The target is heat shock protein STI from Triticinae.

Target sequence: MEIKQLEDDNFVKERVSDLKRQADEAFKKQGYLNASVLYTQALKMDNFDAKLLSNRSLCWLRMGDGQRAFDDAAKCKRLRPKWAKAHYRQGAALMFMKEYMLRIPHSRVV

Starting nanobody (VHH), numbered sequentially along the chain: QVQLQESGGGLVQAGGSLRLSCAASGSISSSDFMGWYRQAPGKQREFVAISASGDTFYAGSVKGRFTISRDNAKNTVYLQMNSLEPEDTAVYYCNVFKGGTAYWGQGTQVTVSA

Computed backbone of the complex, before any changes:
């Protein structure tokens, strides 16, 4: 019983580490969608990893999805409110969104 | 599709207060952006305030005087404007960003007399 529990815990840790490594490799090759999927899979197994959220936030921003980038950064900031990178990620996503909304044509209403 | 209806604009003397409201049709999640922009005559539309994912942000010119809040159950965003100055005179636009699309209201006029 105890040995099986330790083996299950090690399996989860190894799987998360492998997913993080694969995501980082995909990111280096500018495969931001693939990286985001792999970070998402790792986050399902470790829901409260601020570094995974920070990395996925950047993937979203590189793909032009400022909304998802902001949401991940906000979650990251709530987990580590004193971590400078969390604030940087949220600020970058906010600046992206502020510019994006100003560039979108104003909806015409008669 | 999201339709936005602003209300609460009007004429007020400098130092006064107004509260703007914007009701959105359809479901708005906490991670969707709801906010306010404004456009003074002859100027570009500018950011005022935004609420998303439980956080709020303000333009420097309104920080400390304006407060954004939202009621997610009513899909409504508010802008409490205190200590109004003539420079705050503009058309104020409600904005929602959801599902990759920005939605804008018709705008409500705010006029601050000296």
């Amino acid at each position: 019983m105890e040995i099986k529990q330790l083996e299950d815990d090690n399996f989860v840790k190894e799987r998360v580490s492998d997913l993080k490594r694969q995501a980082d490799e995909a990111f280096k090759k500018q495969g931001y969608l693939n990286a985001s999927v792999l970070y998402t899979q790792a986050l399902k197994m470790d829901n409260f990893d601020a570094k995974l959220l920070s990395n996925r936030s950047l993937c979203w921003l590189r793909m032009g999805d400022g909304q998802r980038a902001f949401d991940d950064a906000a979650k990251c900031k709530r987990l580590r409110p004193k971590w400078a990178k969390a604030h940087y990620r949220q600020g970058a996503a906010l600046m992206f969104m502020k510019e994006y909304m100003l560039r979108i044509p104003h909806s015409r209403v008669v | 599709q999201v339709q936005l209806q602003e209300s609460g604009g009007g004429l007020v003397q400098a130092g006064g207060s107004l509260r703007l409201s914007c009701a959105a049709s359809g479901s708005i999640s906490s991670s969707d952006f709801m906010g306010w922009y404004r456009q003074a005559p002859g100027k570009q539309r500018e950011f005022v305030a935004i609420s998303a994912s439980g956080d709020t942000f303000y333009a420097g010119s309104v920080k400390g005087r304006f407060t954004i809040s939202r009621d997610n159950a009513k899909n409504t965003v508010y802008l409490q404007m205190n200590s109004l100055e003539p420079e705050d005179t503009a058309v104020y636009y409600c904005n929602v960003f959801k599902g990759g699309t920005a939605y804008w209201g018709q705008g409500t006029q705010v006029t601050v007399s000296a």

All structures and binding outcomes here are computational predictions, and none has been measured.

With leucine in place of the binder's Phe97, predicted binding is much weaker than for the starting design, our template. This CDR3 ring rests against the target's Gln67, Met97, Tyr100 and Met101, and the leucine variant has no reliable pose. Leucine is still hydrophobic, so the broad, flat shape of the ring probably matters.

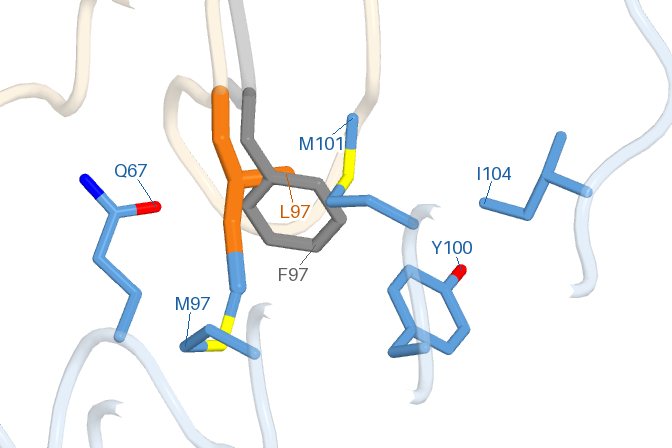
Leucine in place of Phe97 near the target's Gln67, Met97, Tyr100 and Met101, with the old side chain gray, the new one orange and target residues blue. In every panel, a dashed line is a polar contact in that particular model; a bond that most other predictions lack is treated as absent in the text.

Alanine in place of the same Phe97 is predicted to weaken binding. A methyl group cannot span the patch the ring covers, and again the binder cannot be placed with confidence. The loss is smaller than with leucine, so side-chain volume alone does not explain these results.

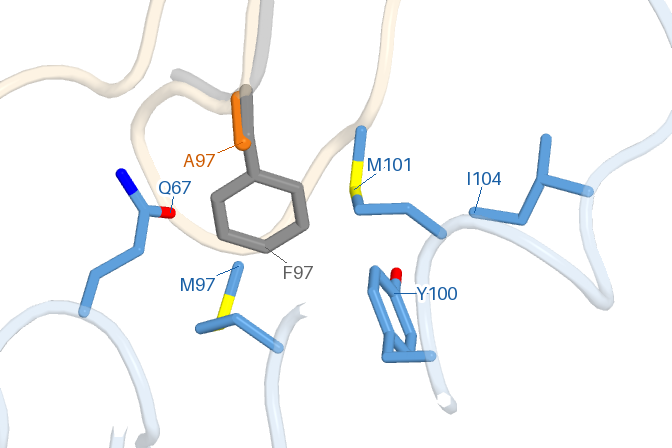
Alanine in place of Phe97, with the target's Gln67, Met97, Tyr100 and Met101.

With glutamate in place of Gly54, in CDR2, the modelled association seems to deteriorate sharply. The glycine has no consistent contact with the target, and the variant's pose is uncertain, so contacts offer no explanation. The loop may depend on glycine's backbone freedom.

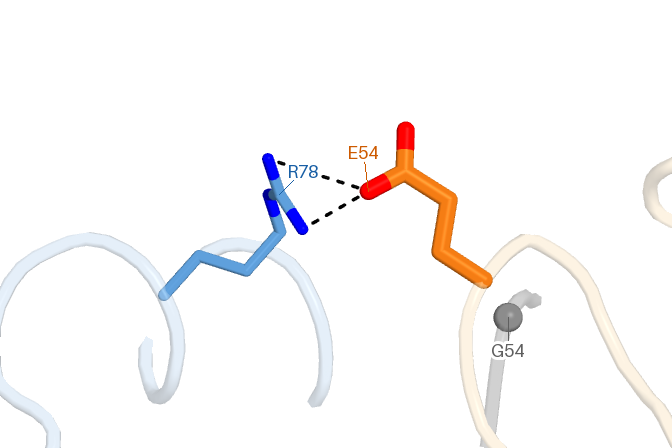
Glutamate in place of Gly54, with the target's Arg78.

Once methionine is introduced in place of Ser53, also in CDR2, the predicted interaction weakens greatly. In the template, the serine lies against the target's Phe70 and hydrogen-bonds to Asp71, while its backbone bonds to Arg78. Methionine gives no dependable pose, perhaps because it is too long for this spot and lacks the hydroxyl.

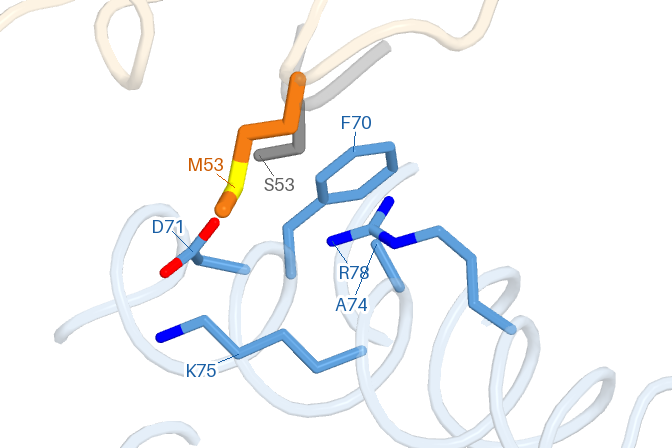
Methionine in place of Ser53, overlaid on the template's pose, with the target's Phe70, Asp71 and Arg78.

With valine in place of Asn95, in CDR3, computed binding is far weaker than for the template. The asparagine only grazes the target's Met101, and no convincing complex emerges with valine. So light a contact hardly explains the loss, though a branched, nonpolar side chain may fit poorly where the amide sat.

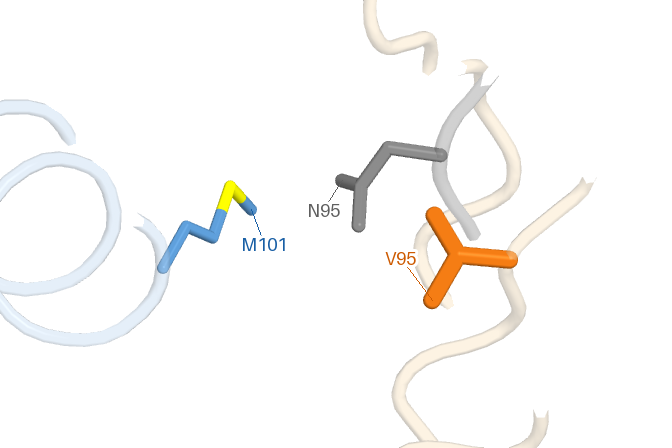
Valine in place of Asn95, with the target's Met101.

Lysine in place of Ser53 greatly weakens predicted binding. A positive charge could in principle pair with the target's Asp71, the serine's hydrogen-bond partner, but the variant finds no settled pose. Like methionine, lysine may be too long, and it would also bring its charge near the target's Arg78.

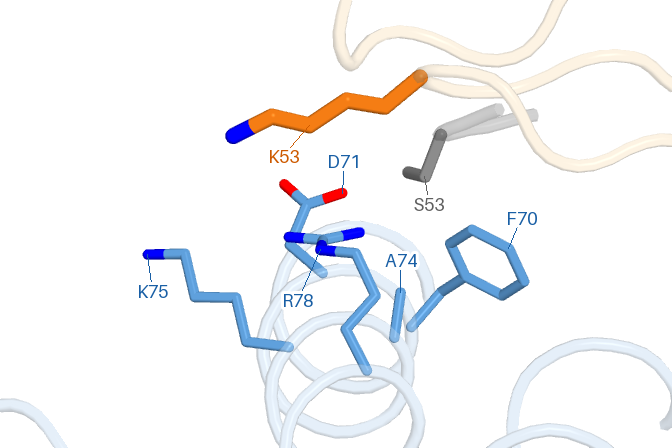
Lysine in place of Ser53, with the target's Phe70, Asp71, Lys75 and Arg78.

With aspartate in place of Ser53, the computed association seems to deteriorate. The drop is less severe than with methionine or lysine, but the pose is still unreliable. A carboxylate cannot normally donate the serine's hydrogen bond to the target's Asp71, and would tend to repel that residue.

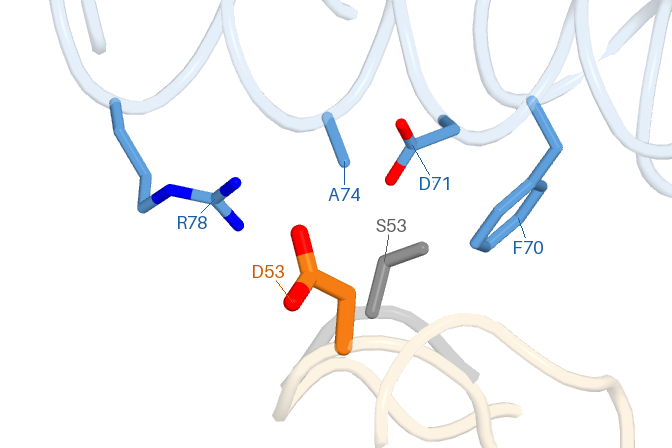
Aspartate in place of Ser53, overlaid on the template's pose, with the target's Phe70, Asp71 and Arg78.

Once leucine is introduced in place of Asp32, in CDR1, the modelled interaction weakens markedly. The aspartate hydrogen-bonds to the target's Gln67, which a leucine side chain cannot do, and the variant has no trustworthy pose. That bond may matter in this template, or leucine may simply suit the loop badly.

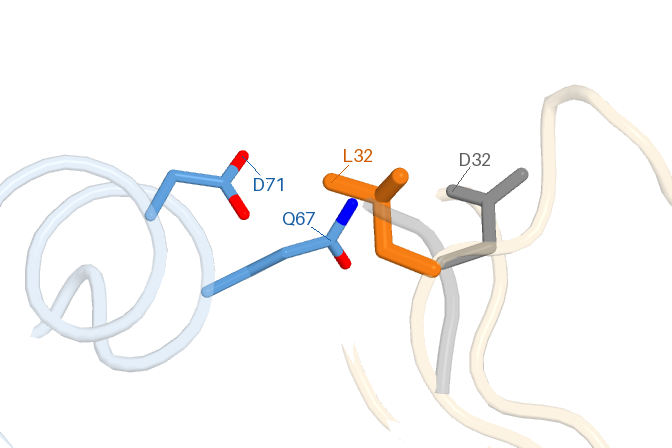
Leucine in place of Asp32, with the target's Gln67 and Asp71.

With aspartate in place of the binder's Lys98, predicted binding is much weaker than for the template. This CDR3 lysine merely brushes the target's Gln67, and the variant cannot be positioned reliably. Direct contacts explain little here; the lysine's length or charge may help support its own loop.

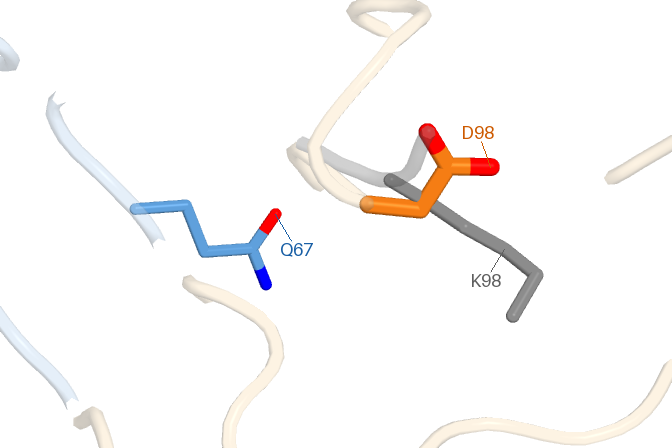
Aspartate in place of the binder's Lys98, with the target's Gln67.

Asparagine in place of Ser53 is computed to weaken binding severely. Its amide could donate a hydrogen bond to the target's Asp71, as serine does, yet no clear pose results. Nonpolar, positive, negative and neutral polar replacements have all lost ground, and all are larger than serine, which suggests limited room beside the target's Phe70.

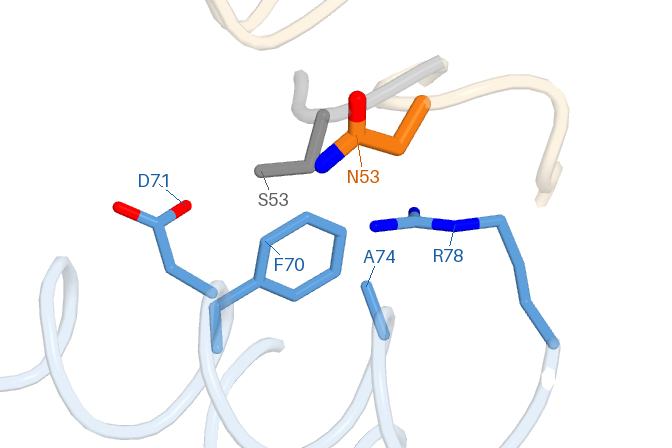
Asparagine in place of Ser53, with the target's Phe70, Asp71 and Arg78.

With alanine in place of Asp55, in CDR2, the predicted association seems to improve, and this variant becomes the template. The aspartate made a salt bridge with the target's Lys77 and a hydrogen bond to Gln90; the alanine instead sits against Phe70 and Gln90, and the whole pose shifts. The binder's Phe33 gains the target's Leu94, Phe57 reaches Met95, and Tyr37 hydrogen-bonds to the backbone of the target's Lys98. Meanwhile the binder's Ser31 and Asp32 give up their bonds to Gln67, and Ser53 its bond to Asp71. A small, uncharged residue apparently lets the binder trade polar contacts for better hydrophobic packing.

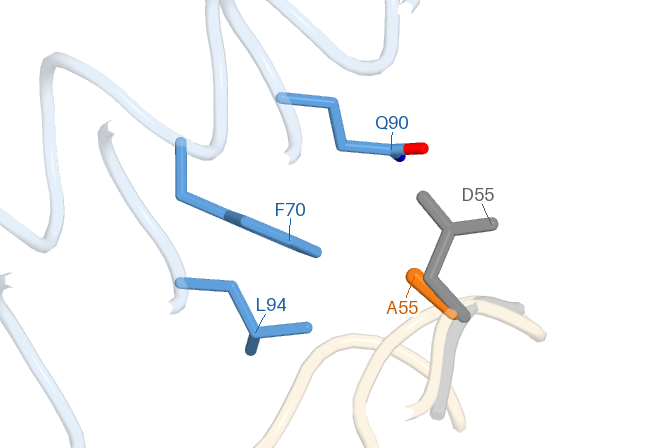
Alanine in place of Asp55, with the old binder overlaid on the new pose and the target's Phe70, Gln90 and Leu94.

Once tyrosine is introduced in place of Phe57, the computed interaction weakens. Either ring at this CDR2 position lies against the target's Leu94, Met95 and Lys98, so the contacts do not account for the difference. The added hydroxyl may be costly to bury on a largely nonpolar surface without a partner.

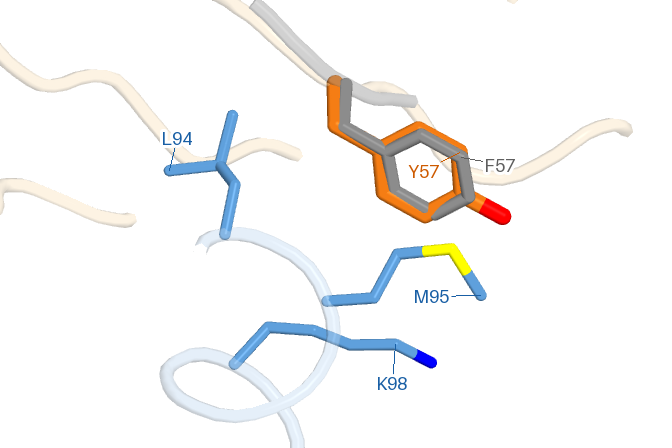
Tyrosine in place of Phe57, with the target's Leu94, Met95 and Lys98.

With glycine in place of Tyr103, in CDR3, modelled binding is stronger than for the template, and the mutation is carried forward. The tyrosine had no lasting target contact, and the glycine only skims the target's Val109. The larger changes are next door, where the binder's Trp104 leaves the target's Met101 to pack against Leu102 and hydrogen-bond to the backbone of Ile104. The binder's Asn95 also gains a bond to the Met101 backbone. Removing the ring probably lets this stretch settle against the target's C-terminal loop.

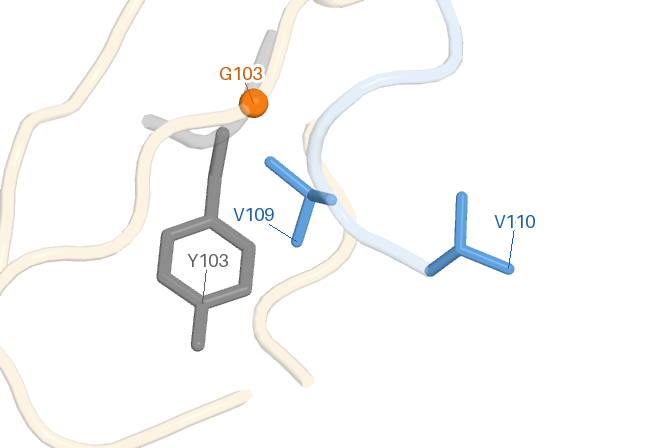
Glycine in place of Tyr103, with the target's Val109 and Val110.

Glutamine in place of Gly35, in CDR1, weakens predicted binding drastically. The glycine is just within reach of the target's Met101, and glutamine leaves the pose unresolved. Having no side chain here may be what makes room for that methionine.

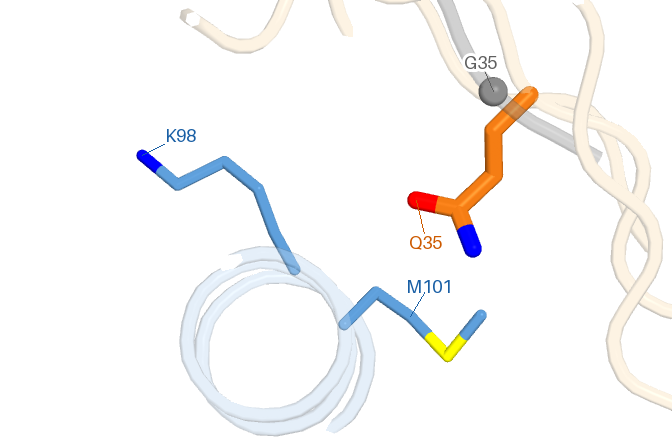
Glutamine in place of Gly35, with the target's Lys98 and Met101.

With tryptophan in place of Phe33, in CDR1, the modelled association seems to deteriorate greatly. The phenylalanine touches the target's Gln67, Phe70, Leu94, Met97 and Met101, and tryptophan keeps all but Met101. The binder's Ile50 also loses the target's Met97 and Lys98, and Asn95 loses its bond to the Met101 backbone, although the binder's Gln106 picks up Val109. The larger ring appears to wedge the middle of the interface apart.

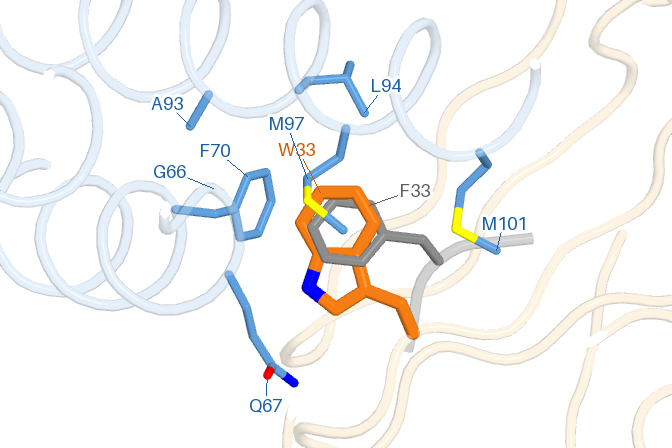
Tryptophan in place of Phe33, with the target's Gln67, Phe70, Leu94, Met97 and Met101.

Once tyrosine is introduced in place of Asp32, the predicted interaction strengthens, making this the new template. In the shifted pose the aspartate no longer holds a steady target contact, and the tyrosine makes none either, but the backbone of the binder's Gly99 gains a hydrogen bond to the target's Gln67. The effect is presumably indirect, perhaps through the way CDR1 sits against CDR3. Leucine was tried here while Asp32 still bonded to Gln67, so the two results are not directly comparable.

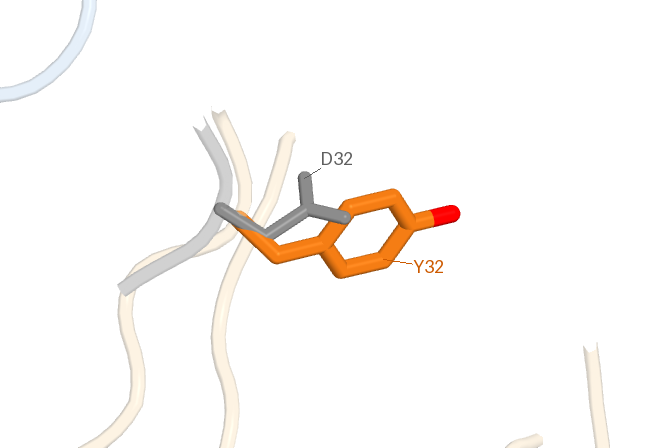
Tyrosine in place of Asp32, with no target residue near enough to be drawn.

With glutamine in place of the binder's Lys98, computed binding is far weaker than for the template. The lysine still makes only glancing contact with the target's Gln67, and the variant has no well-defined pose. Neutralizing the charge is costly, as reversing it was, which hints at a role for lysine that its contacts do not reveal.

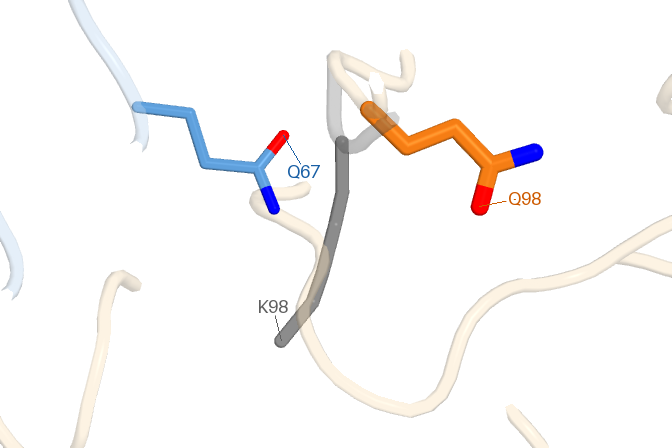
Glutamine in place of the binder's Lys98, with the target's Gln67.

Lysine in place of Ala55 is predicted to weaken binding substantially. The alanine is tucked against the target's Phe70, whereas the lysine variant cannot be confidently placed. A long, positive side chain may crowd that ring and repel the target's Lys77. Alanine has now fared better here than a residue of either charge.

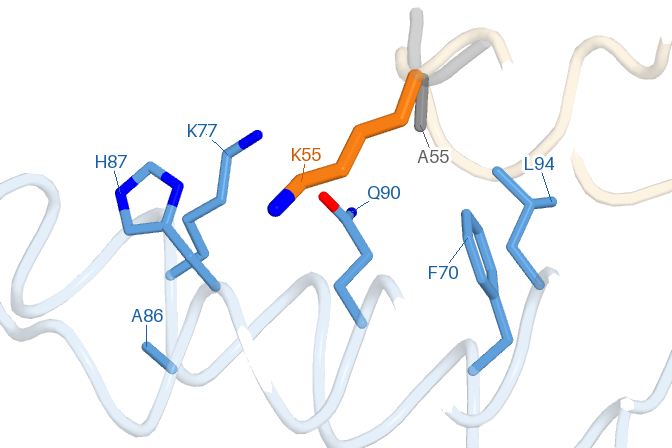
Lysine in place of Ala55, overlaid on the template's pose, with the target's Phe70, Lys77 and Gln90.

With serine in place of Gly99, in CDR3, the predicted association seems to hold at about the same level, and the template keeps its glycine. Both residues hydrogen-bond to the target's Gln67 through the backbone, which probably explains why a small side chain makes little difference.

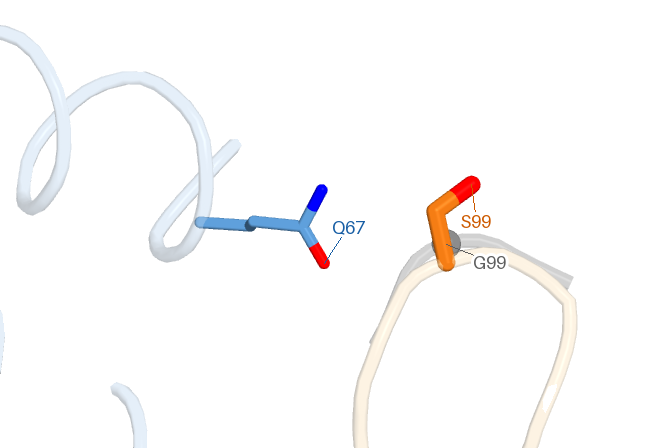
Serine in place of Gly99, with the target's Gln67.

The best design overall carries tyrosine in place of Asp32, alanine in place of Asp55 and glycine in place of Tyr103. It is predicted to bind much better than the starting nanobody, with moderate confidence in the modelled interface.

Final sequence: QVQLQESGGGLVQAGGSLRLSCAASGSISSSYFMGWYRQAPGKQREFVAISASGATFYAGSVKGRFTISRDNAKNTVYLQMNSLEPEDTAVYYCNVFKGGTAGWGQGTQVTVSA

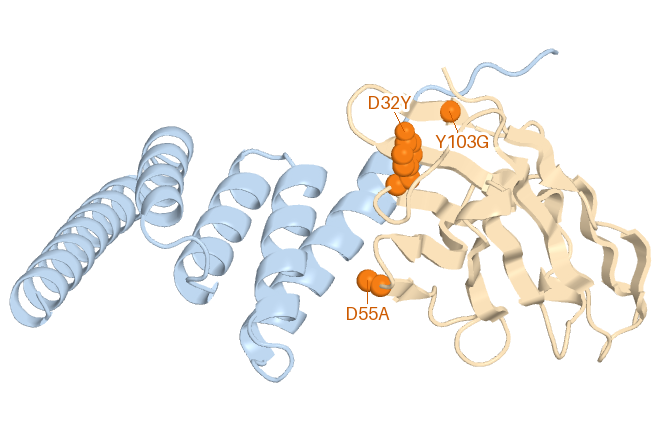
The whole final complex, with the target pale blue, the binder pale orange and the side chains that differ from the start as orange spheres.

The predictions favor a binder that closely covers the target's hydrophobic helical surface at Phe70, Leu94, Met95, Met97, Tyr100, Met101 and Leu102. The binder's positions 33, 57 and 97 carry much of that packing, and phenylalanine is preferred over the alternatives tried at each. Its Ile50 and framework Tyr37, Arg45, Phe47 and Trp104 extend the contact, though they were never varied. Hydrogen bonds secure the edges, from the binder's Asn95 to the Met101 backbone, from the backbone at position 99 to Gln67, and from binder residues 104 to 106 to the target's C-terminal loop.

Around this core, the models favor small residues in the binder: serine at 53 and alanine at 55 beside the target's Phe70, and glycine at 35, 54 and 103. They also prefer the binder's Lys98 and, in the final pose, Tyr32, despite little or no direct contact. They disfavor extra bulk at 33, 35 or 53, charge at 53 to 55, a hydroxyl on the ring at 57, valine at 95, and loss of the aromatic ring at 97.